# A two-helix interface with 2-hydroxy-3-oxopropionate reductase

The target was 2-hydroxy-3-oxopropionate reductase from Gammaproteobacteria: MITLPKVAVLGLGAMGHAFASNLLKNGFTVAGWNRSPARGEDLQAHGLSLHATPQQAVADAEVIISMLADGEATLEVLAQIAPACQPQAIYCQMGTIGLPETRQAIALLRELQPAMTYIDAPVSGTKAPAEKAQILVLASGDREKGAAAEPVFAAISRGTQWFGEAGNSQKMKLVLNAWLISMMQGIAESAQLAKTLGFTPDQLWSALEGGPLAAPYVKVKLDAIASEQFTPQMQLAHALKDARLALSLAEPHTMPGLENIAELWQQAADAGYAGEDLSAVYQWLSPSSKA

The starting design was an 82-residue minibinder: SNDNEELIRILFPLFPRLLARFRALRSSSGFSKRGNKSDSDDDEEDLEEILELIMLTLRLIGRAQRRQEEEDEEEEEDEEDN

Co-folded model of the target and the binder:
Amino acid sequence: MITLPKVAVLGLGAMGHAFASNLLKNGFTVAGWNRSPARGEDLQAHGLSLHATPQQAVADAEVIISMLADGEATLEVLAQIAPACQPQAIYCQMGTIGLPETRQAIALLRELQPAMTYIDAPVSGTKAPAEKAQILVLASGDREKGAAAEPVFAAISRGTQWFGEAGNSQKMKLVLNAWLISMMQGIAESAQLAKTLGFTPDQLWSALEGGPLAAPYVKVKLDAIASEQFTPQMQLAHALKDARLALSLAEPHTMPGLENIAELWQQAADAGYAGEDLSAVYQWLSPSSKA
Amino acid sequence: SNDNEELIRILFPLFPRLLARFRALRSSSGFSKRGNKSDSDDDEEDLEEILELIMLTLRLIGRAQRRQEEEDEEEEEDEEDN
């Protein structure tokens, strides 16, 4: 009989709840914890062992999924659980916290429980794909010591890609976000040119659709532009922070386009767009916004 | 709350260990610069990592202490009303 690892899921927001649900459906023993315990109560009927503290949730776990709201929560909970974890448990940090916080988390775990394995495993995908186990896991860390995490990842995803040392997944996420930022600038400028030449965002999309330039991201952002609804999916300020981190790590003079974008987006942030979706840069580029 | 106090208990003992490592590495870093550039670069990154961990520990303890002080003030106000 092949025994599945015991799993703890810390954080039962949209993504963590989906992970716990998929693990339960696949026969895993799952302990859960959330700061607001109501979030996990519906899963108890499906076998979730919901605990009042994160220390209790991790006590018997061989694999720990951390899916918390931000870096501060992640670091605080990591400090709380490390003494209570099994010495060789595998800590899978799957929440979006970024490269600096990931370096801190790795160092913190090494100080508090050096025998544990840290797997840096952010995901590509959101709530709906997560519920269908269709996200992509971007993993990094000691794959041999972390081998028990692989069936866990398989149960919640369509696949796992491995990027070497712990922290390298965050480096790849930064590369992807630099691409995303450049795409957004290009989308915004193309939409402005289209408007000047008498075309709507819908007409621009129709011309792209079905061809090699029709990334799904382009459709999402052209819809935001067409509706003038810039409720943040990624705040301009947060994208700007990533652009600057990428520039600080790049070889000199290799990213002149991103340098120019960062300068422009700083101006947009200073003009009041910092908290809006990064697609709001379209409005900043408008002639009327600079009156 | 008990969570704030527990976090402080976990983190506070790290300081003497981290400070000792920082001082030891800083002393050997000066020696390493005279001998091997590659070792000096690794030492410099290790020093930055230890410093970042010290600063993180201070921030987390400070946040826990502020939450505890706010909780204590709320309890005193409730007692005064009674």

The site was largely helical. Its nonpolar patch, formed by the target's Leu75, Ala79, Pro83, Ala107, Leu108 and Leu112, was bordered by Gln55, Gln80, Gln104 and the acidic Glu72, Glu76 and Glu111. The binder lay against it with two helices. All structures and binding effects were computed, not measured.

Each design altered the incumbent, the best binder up to that point. Below, changed residues belong to the binder and their contact partners to the target.

## The polar rim

The first design was Asp3→Gln + Asp43→Thr. Asp3, in helix 1, grazed Gln80, while Asp43, in helix 2, had no stable partner. In the model, the pair appeared to leave the binder better at binding, and both changes entered the incumbent. Gln3 hydrogen-bonded to Gln55, plausibly helped by its longer reach, while Thr43 remained unengaged. Shedding negative charge near an acidic site may also have helped.

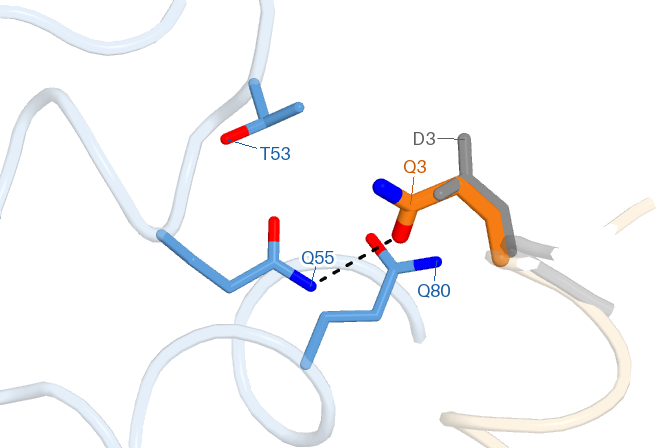
Asp3→Gln beside Thr53, Gln55 and Gln80, with the old side chain gray, the new one orange and target residues blue. Throughout, dashed lines are the polar contacts of just the one model drawn; some don't hold up in repeat predictions, and the text doesn't count them.

Glu6→Val + Arg63→His replaced a helix 1 residue that now only brushed Gln55 and a helix 2 arginine that formed salt bridges with Glu72 and Glu76. The target was predicted to be engaged about as well as by the incumbent, which stayed. Val6 still brushed Gln55, and His63 hydrogen-bonded to Glu72, perhaps compensating for the lost salt bridges.

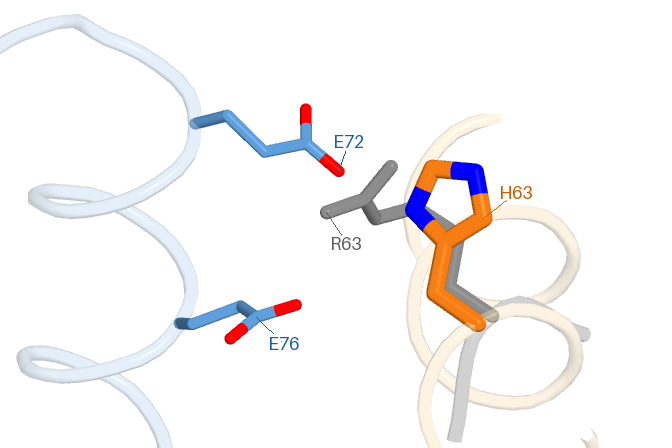
Arg63→His with the target's Glu72 and Glu76.

In Arg21→Leu + Ser38→Glu + Asp81→Arg, only Arg21 of helix 1 had a steady partner, forming a salt bridge with Glu111. The model expected binding to fall sharply and could not place the binder reliably. Leucine cannot pair with a carboxylate, which suggested a cause, although the other changes may have contributed.

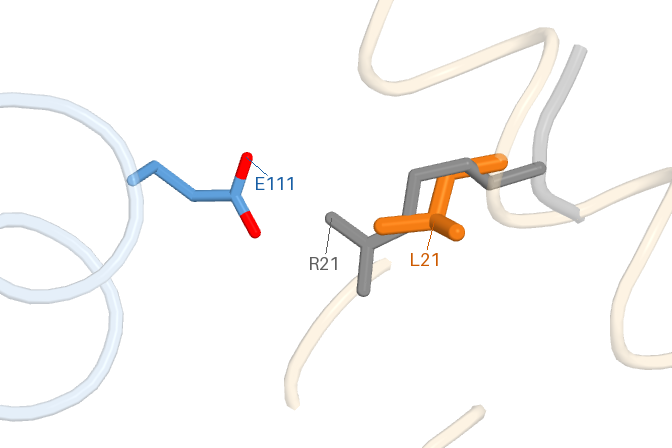
Arg21→Leu near Glu111, superimposed on the incumbent's pose.

## The nonpolar centre

Ile10→Met + Leu56→Trp involved both helices. Ile10 rested on Ala79, Gln80, Pro83 and Leu112, and Leu56 on Leu75, Gln104 and Leu108. Against the incumbent, the variant lost heavily on predicted affinity. No dependable pose emerged. Tryptophan may have been too bulky, or flexible methionine a poor substitute for branched isoleucine.

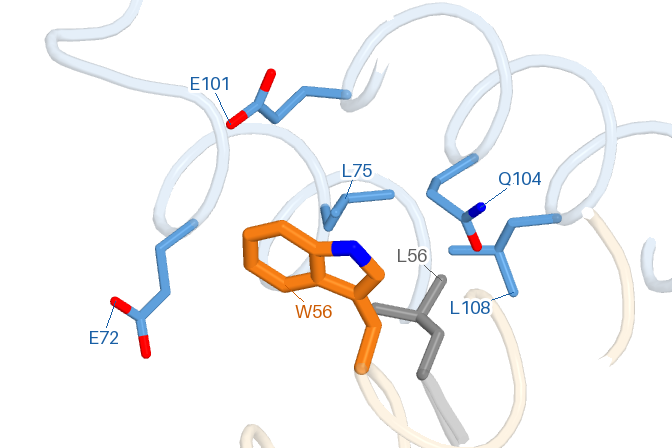
Leu56→Trp among Glu72, Leu75, Glu101, Gln104 and Leu108.

Gln3→His + Leu11→Val + Leu53→Tyr altered the hydrogen-bond partner of Gln55, a helix 1 contact with Ala79, and a helix 2 leucine lying against Ala107, Leu108 and Glu111. Predicted binding worsened greatly, and the binding mode became uncertain. Valine may have fallen short of Ala79, or tyrosine crowded the target helix.

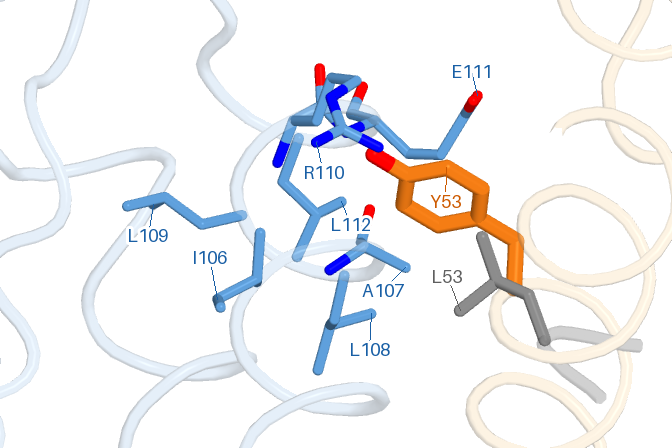
Leu53→Tyr against target residues Ile106 to Leu112, overlaid on the incumbent's pose.

Leu14→Met + Leu60→Glu exchanged a helix 1 leucine touching Glu111 and Leu112 and a helix 2 leucine touching Leu75 and Glu76. The modelled binder appeared far worse at binding, with no trustworthy placement. A carboxylate beside nonpolar Leu75 and acidic Glu76 was the likelier liability, though it was not tested alone.

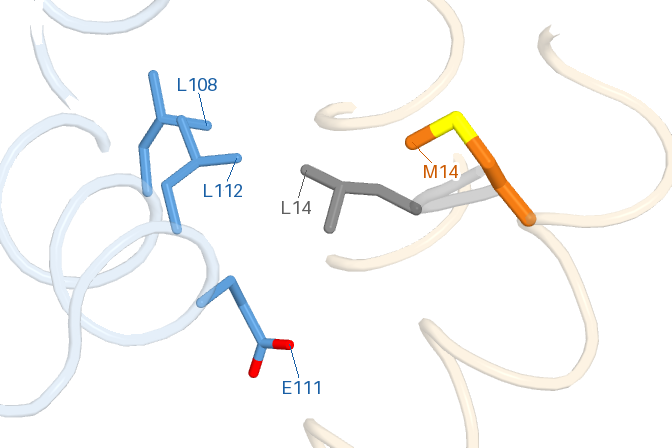
Leu14→Met near Leu108, Glu111 and Leu112, placed on the incumbent's pose.

Leu7→Trp + Arg21→Gln + Arg63→Glu replaced a helix 1 leucine seated on Ala79 and Gln80, together with arginines paired to Glu111 and to Glu72 and Glu76. The target was predicted to be engaged far more weakly than by the incumbent, and the pose was unresolved. Added bulk, a lost salt bridge and repulsion between carboxylates were all credible causes.

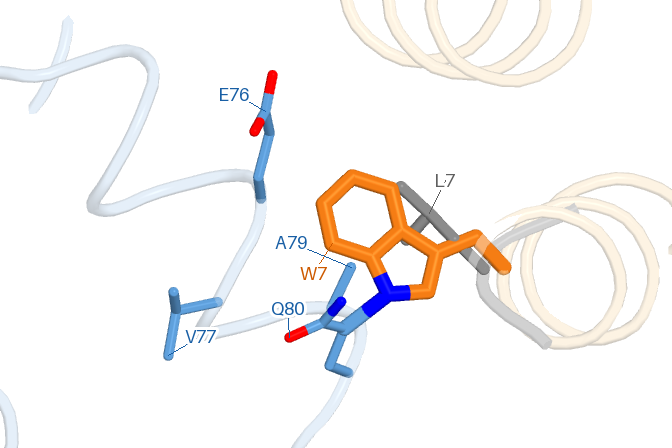
Leu7→Trp beside Glu76, Val77, Ala79 and Gln80.

In Gln3→Leu + Leu60→Phe, the original residues bonded to Gln55 and lay against Leu75 and Glu76, respectively. The model expected binding to fall steeply. Leu3 merely skimmed Thr53, Gln55 and Gln80. Phe60 reached Glu72 as well as the old partners, but the binder's Leu11, Leu56 and Arg63 lost packing contacts. The ring may have displaced its neighbours, compounding the missing hydrogen bond.

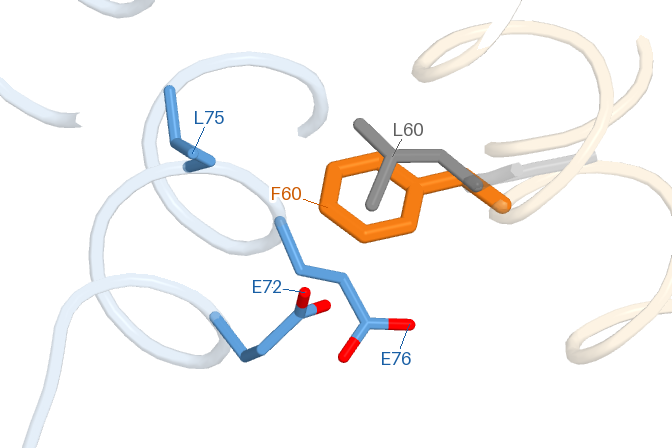
Leu60→Phe with Glu72, Leu75 and Glu76.

Leu14→Phe + Leu18→Phe + Arg59→Gln concerned helix 1 leucines that covered Glu111, Leu14 also meeting Leu112, and a helix 2 arginine then barely reaching Leu75 and Gln104. The variant lost to the incumbent on predicted affinity. Phe14 kept only Leu112, Phe18 kept Glu111, and Gln59 had no partner. The binder's Ile10 left Leu112 and its Leu60 left Leu75, suggesting that the rings disturbed the fit.

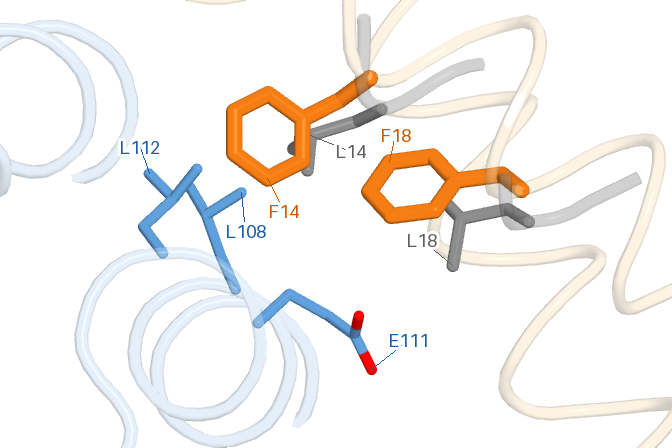
Leu14→Phe and Leu18→Phe facing Leu108, Glu111 and Leu112.

## Around the target's glutamines

Glu6→Gln + Glu52→Ser + Glu80→Gly replaced three glutamates. Glu6 grazed Gln55, while Glu52 in helix 2 and Glu80 in the tail had no steady partner in the incumbent. Predicted binding improved, and all three changes were carried forward. Gln6 hydrogen-bonded to Gln55 and Ser52 to Gln104, while Gly80 stayed unengaged. These bonds and the reduced negative charge may have outweighed the packing lost between Leu56 and the target's Leu108, and between Leu60 and its Leu75.

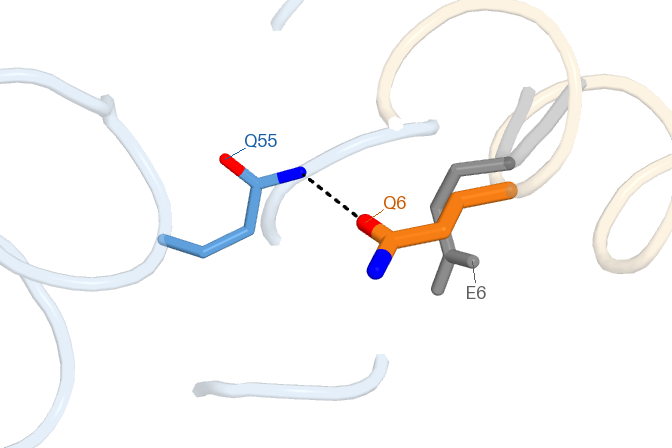
Glu6→Gln beside the target's Gln55.

Ile10→Leu + Arg59→Lys altered an isoleucine spanning Gln80, Pro83 and Leu112 and an arginine now paired with Glu72. In the model, the changes appeared to leave the binder worse at binding. Lys59 kept the salt bridge, but Leu10 held only Pro83, and the binder's Gln6 and Leu11 lost Gln55 and Ala79. Isoleucine's branching may therefore have helped seat helix 1.

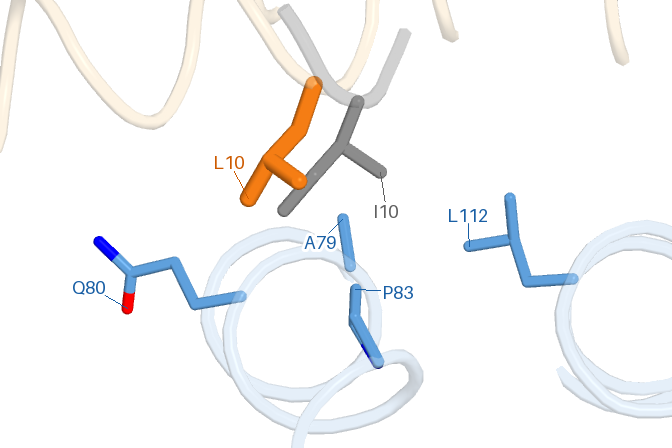
Ile10→Leu among Ala79, Gln80, Pro83 and Leu112.

## The acidic edges and the outer surface

Arg59→Ile + Leu60→Met changed neighbours that contacted Glu72 and Glu76, respectively. The target was predicted to be engaged about as well as by the incumbent, which was retained. Ile59 had no partner and the binder's Leu11 lost Ala79, but Met60 lay on both Leu75 and Glu76. Its flexible nonpolar chain may have offset those losses.

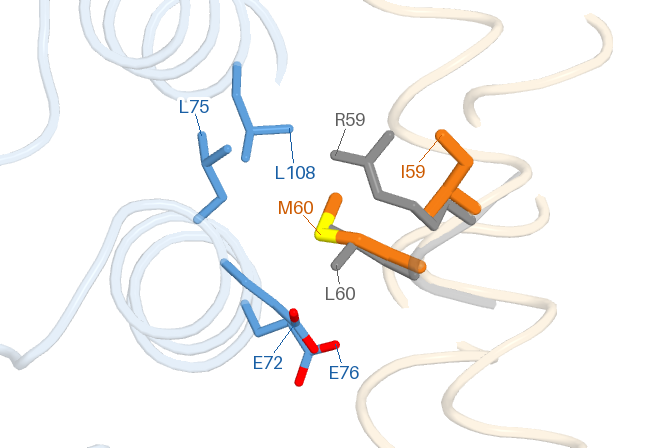
Leu60→Met and Arg59→Ile near Glu72, Leu75, Glu76 and Leu108.

Asp46→Tyr + Leu58→Asp + Ile61→Met involved helix 2 positions without lasting target contacts. The model expected binding to hold, and the incumbent stood. The new side chains also stayed clear of the target, which probably explained the tolerance.

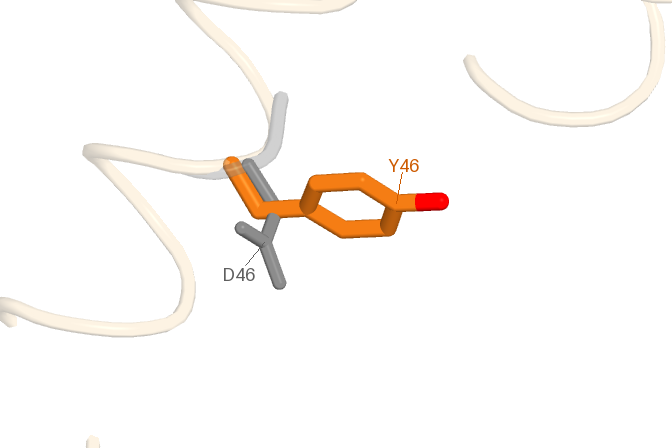
Asp46→Tyr, with no target residue near enough to be drawn.

Ala24→Glu + Asp46→Tyr + Ile61→Met likewise replaced unengaged residues, Ala24 lying in helix 1. Against the incumbent, this variant lost heavily on predicted affinity. Tyr46 now met Arg110, Glu24 and Met61 touched nothing, and the binder's Leu7 lost Ala79. These contacts did not explain so large a drop. Comparison with the preceding design implicated Glu24 or the absence of Asp58.

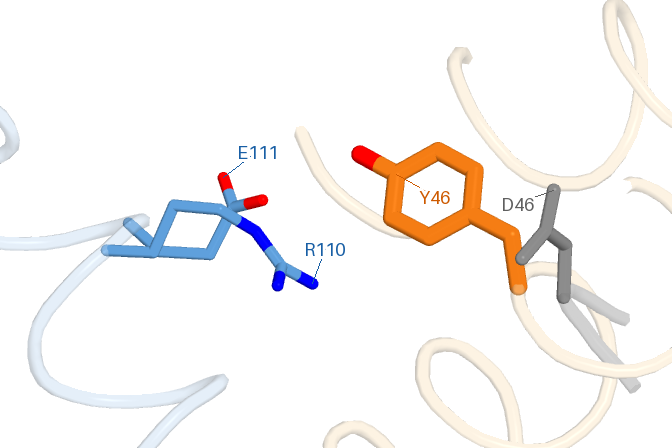
Asp46→Tyr beside Arg110 and Glu111.

Arg59→Lys + Arg67→Ile replaced the helix 2 salt-bridge partners of Glu72 and Glu76. Predicted binding worsened greatly. Lys59 scarcely reached Glu72, and Ile67 made no stable contact. Since an earlier design had tolerated losing the bridge at 59, the loss at 67, or both together, seemed the likelier cause.

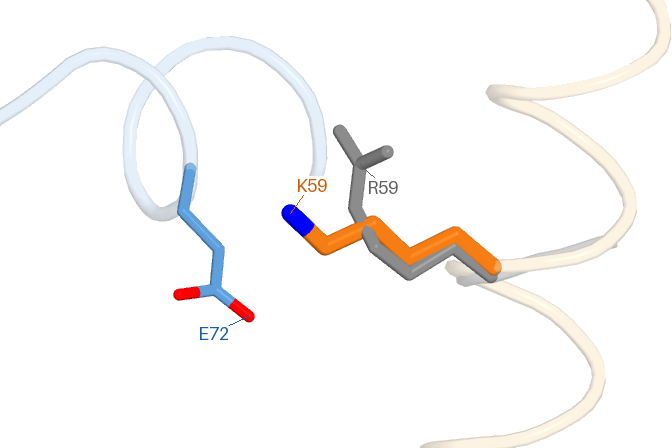
Arg59→Lys with the target's Glu72.

Arg21→Leu + Leu51→Ala altered the arginine paired with Glu111 and a helix 2 leucine with no steady partner. The modelled binder appeared far worse at binding and could not be placed with confidence. Every design lacking Arg21 had behaved this way, pointing to its salt bridge, although Ala51 might also have loosened the binder's fold.

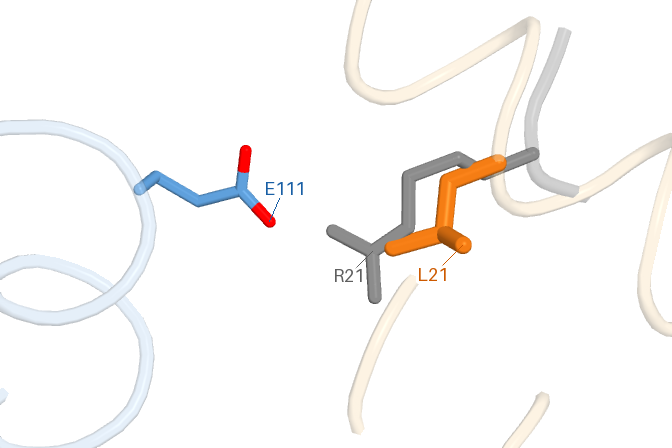
Arg21→Leu near Glu111, shown on the incumbent's pose.

## The interface as a whole

The best design combined Asp3→Gln + Glu6→Gln + Asp43→Thr + Glu52→Ser + Glu80→Gly. It was predicted to bind far better than the starting design, with a confidently modelled interface.

Its sequence was: SNQNEQLIRILFPLFPRLLARFRALRSSSGFSKRGNKSDSDDTEEDLEEILSLIMLTLRLIGRAQRRQEEEDEEEEEDEGDN

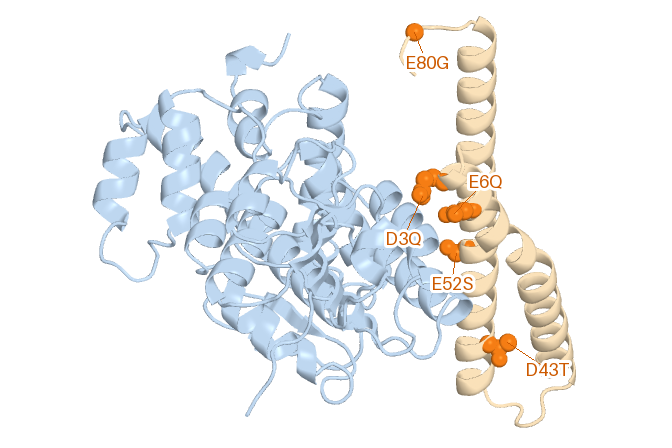
The final complex, with the target pale blue, the binder pale orange and side chains differing from the start as orange spheres.

The predictions favored an aliphatic centre: the binder's Leu7, Ile10, Leu11, Leu14 and Leu18 along helix 1, and Leu53, Leu56 and Leu60 along helix 2, with methionine apparently tolerated at 60. At the rim, they favored neutral hydrogen-bonding side chains, with Gln3 and Gln6 facing the target's Gln55 and Ser52 facing its Gln104.

The target's glutamates were best met by arginines: Arg17 and Arg21 at Glu111, Arg59 and Arg63 at Glu72, and Arg67 at Glu76. Of those tested, Arg21 and Arg67 seemed least dispensable. The binder's Glu49 supplied the opposite charge to the target's Arg110.

Although no change was tested alone, the predictions argued against aromatic rings in the centre, against removing Arg21 or Arg67, and against acidic side chains facing Glu72 and Glu76.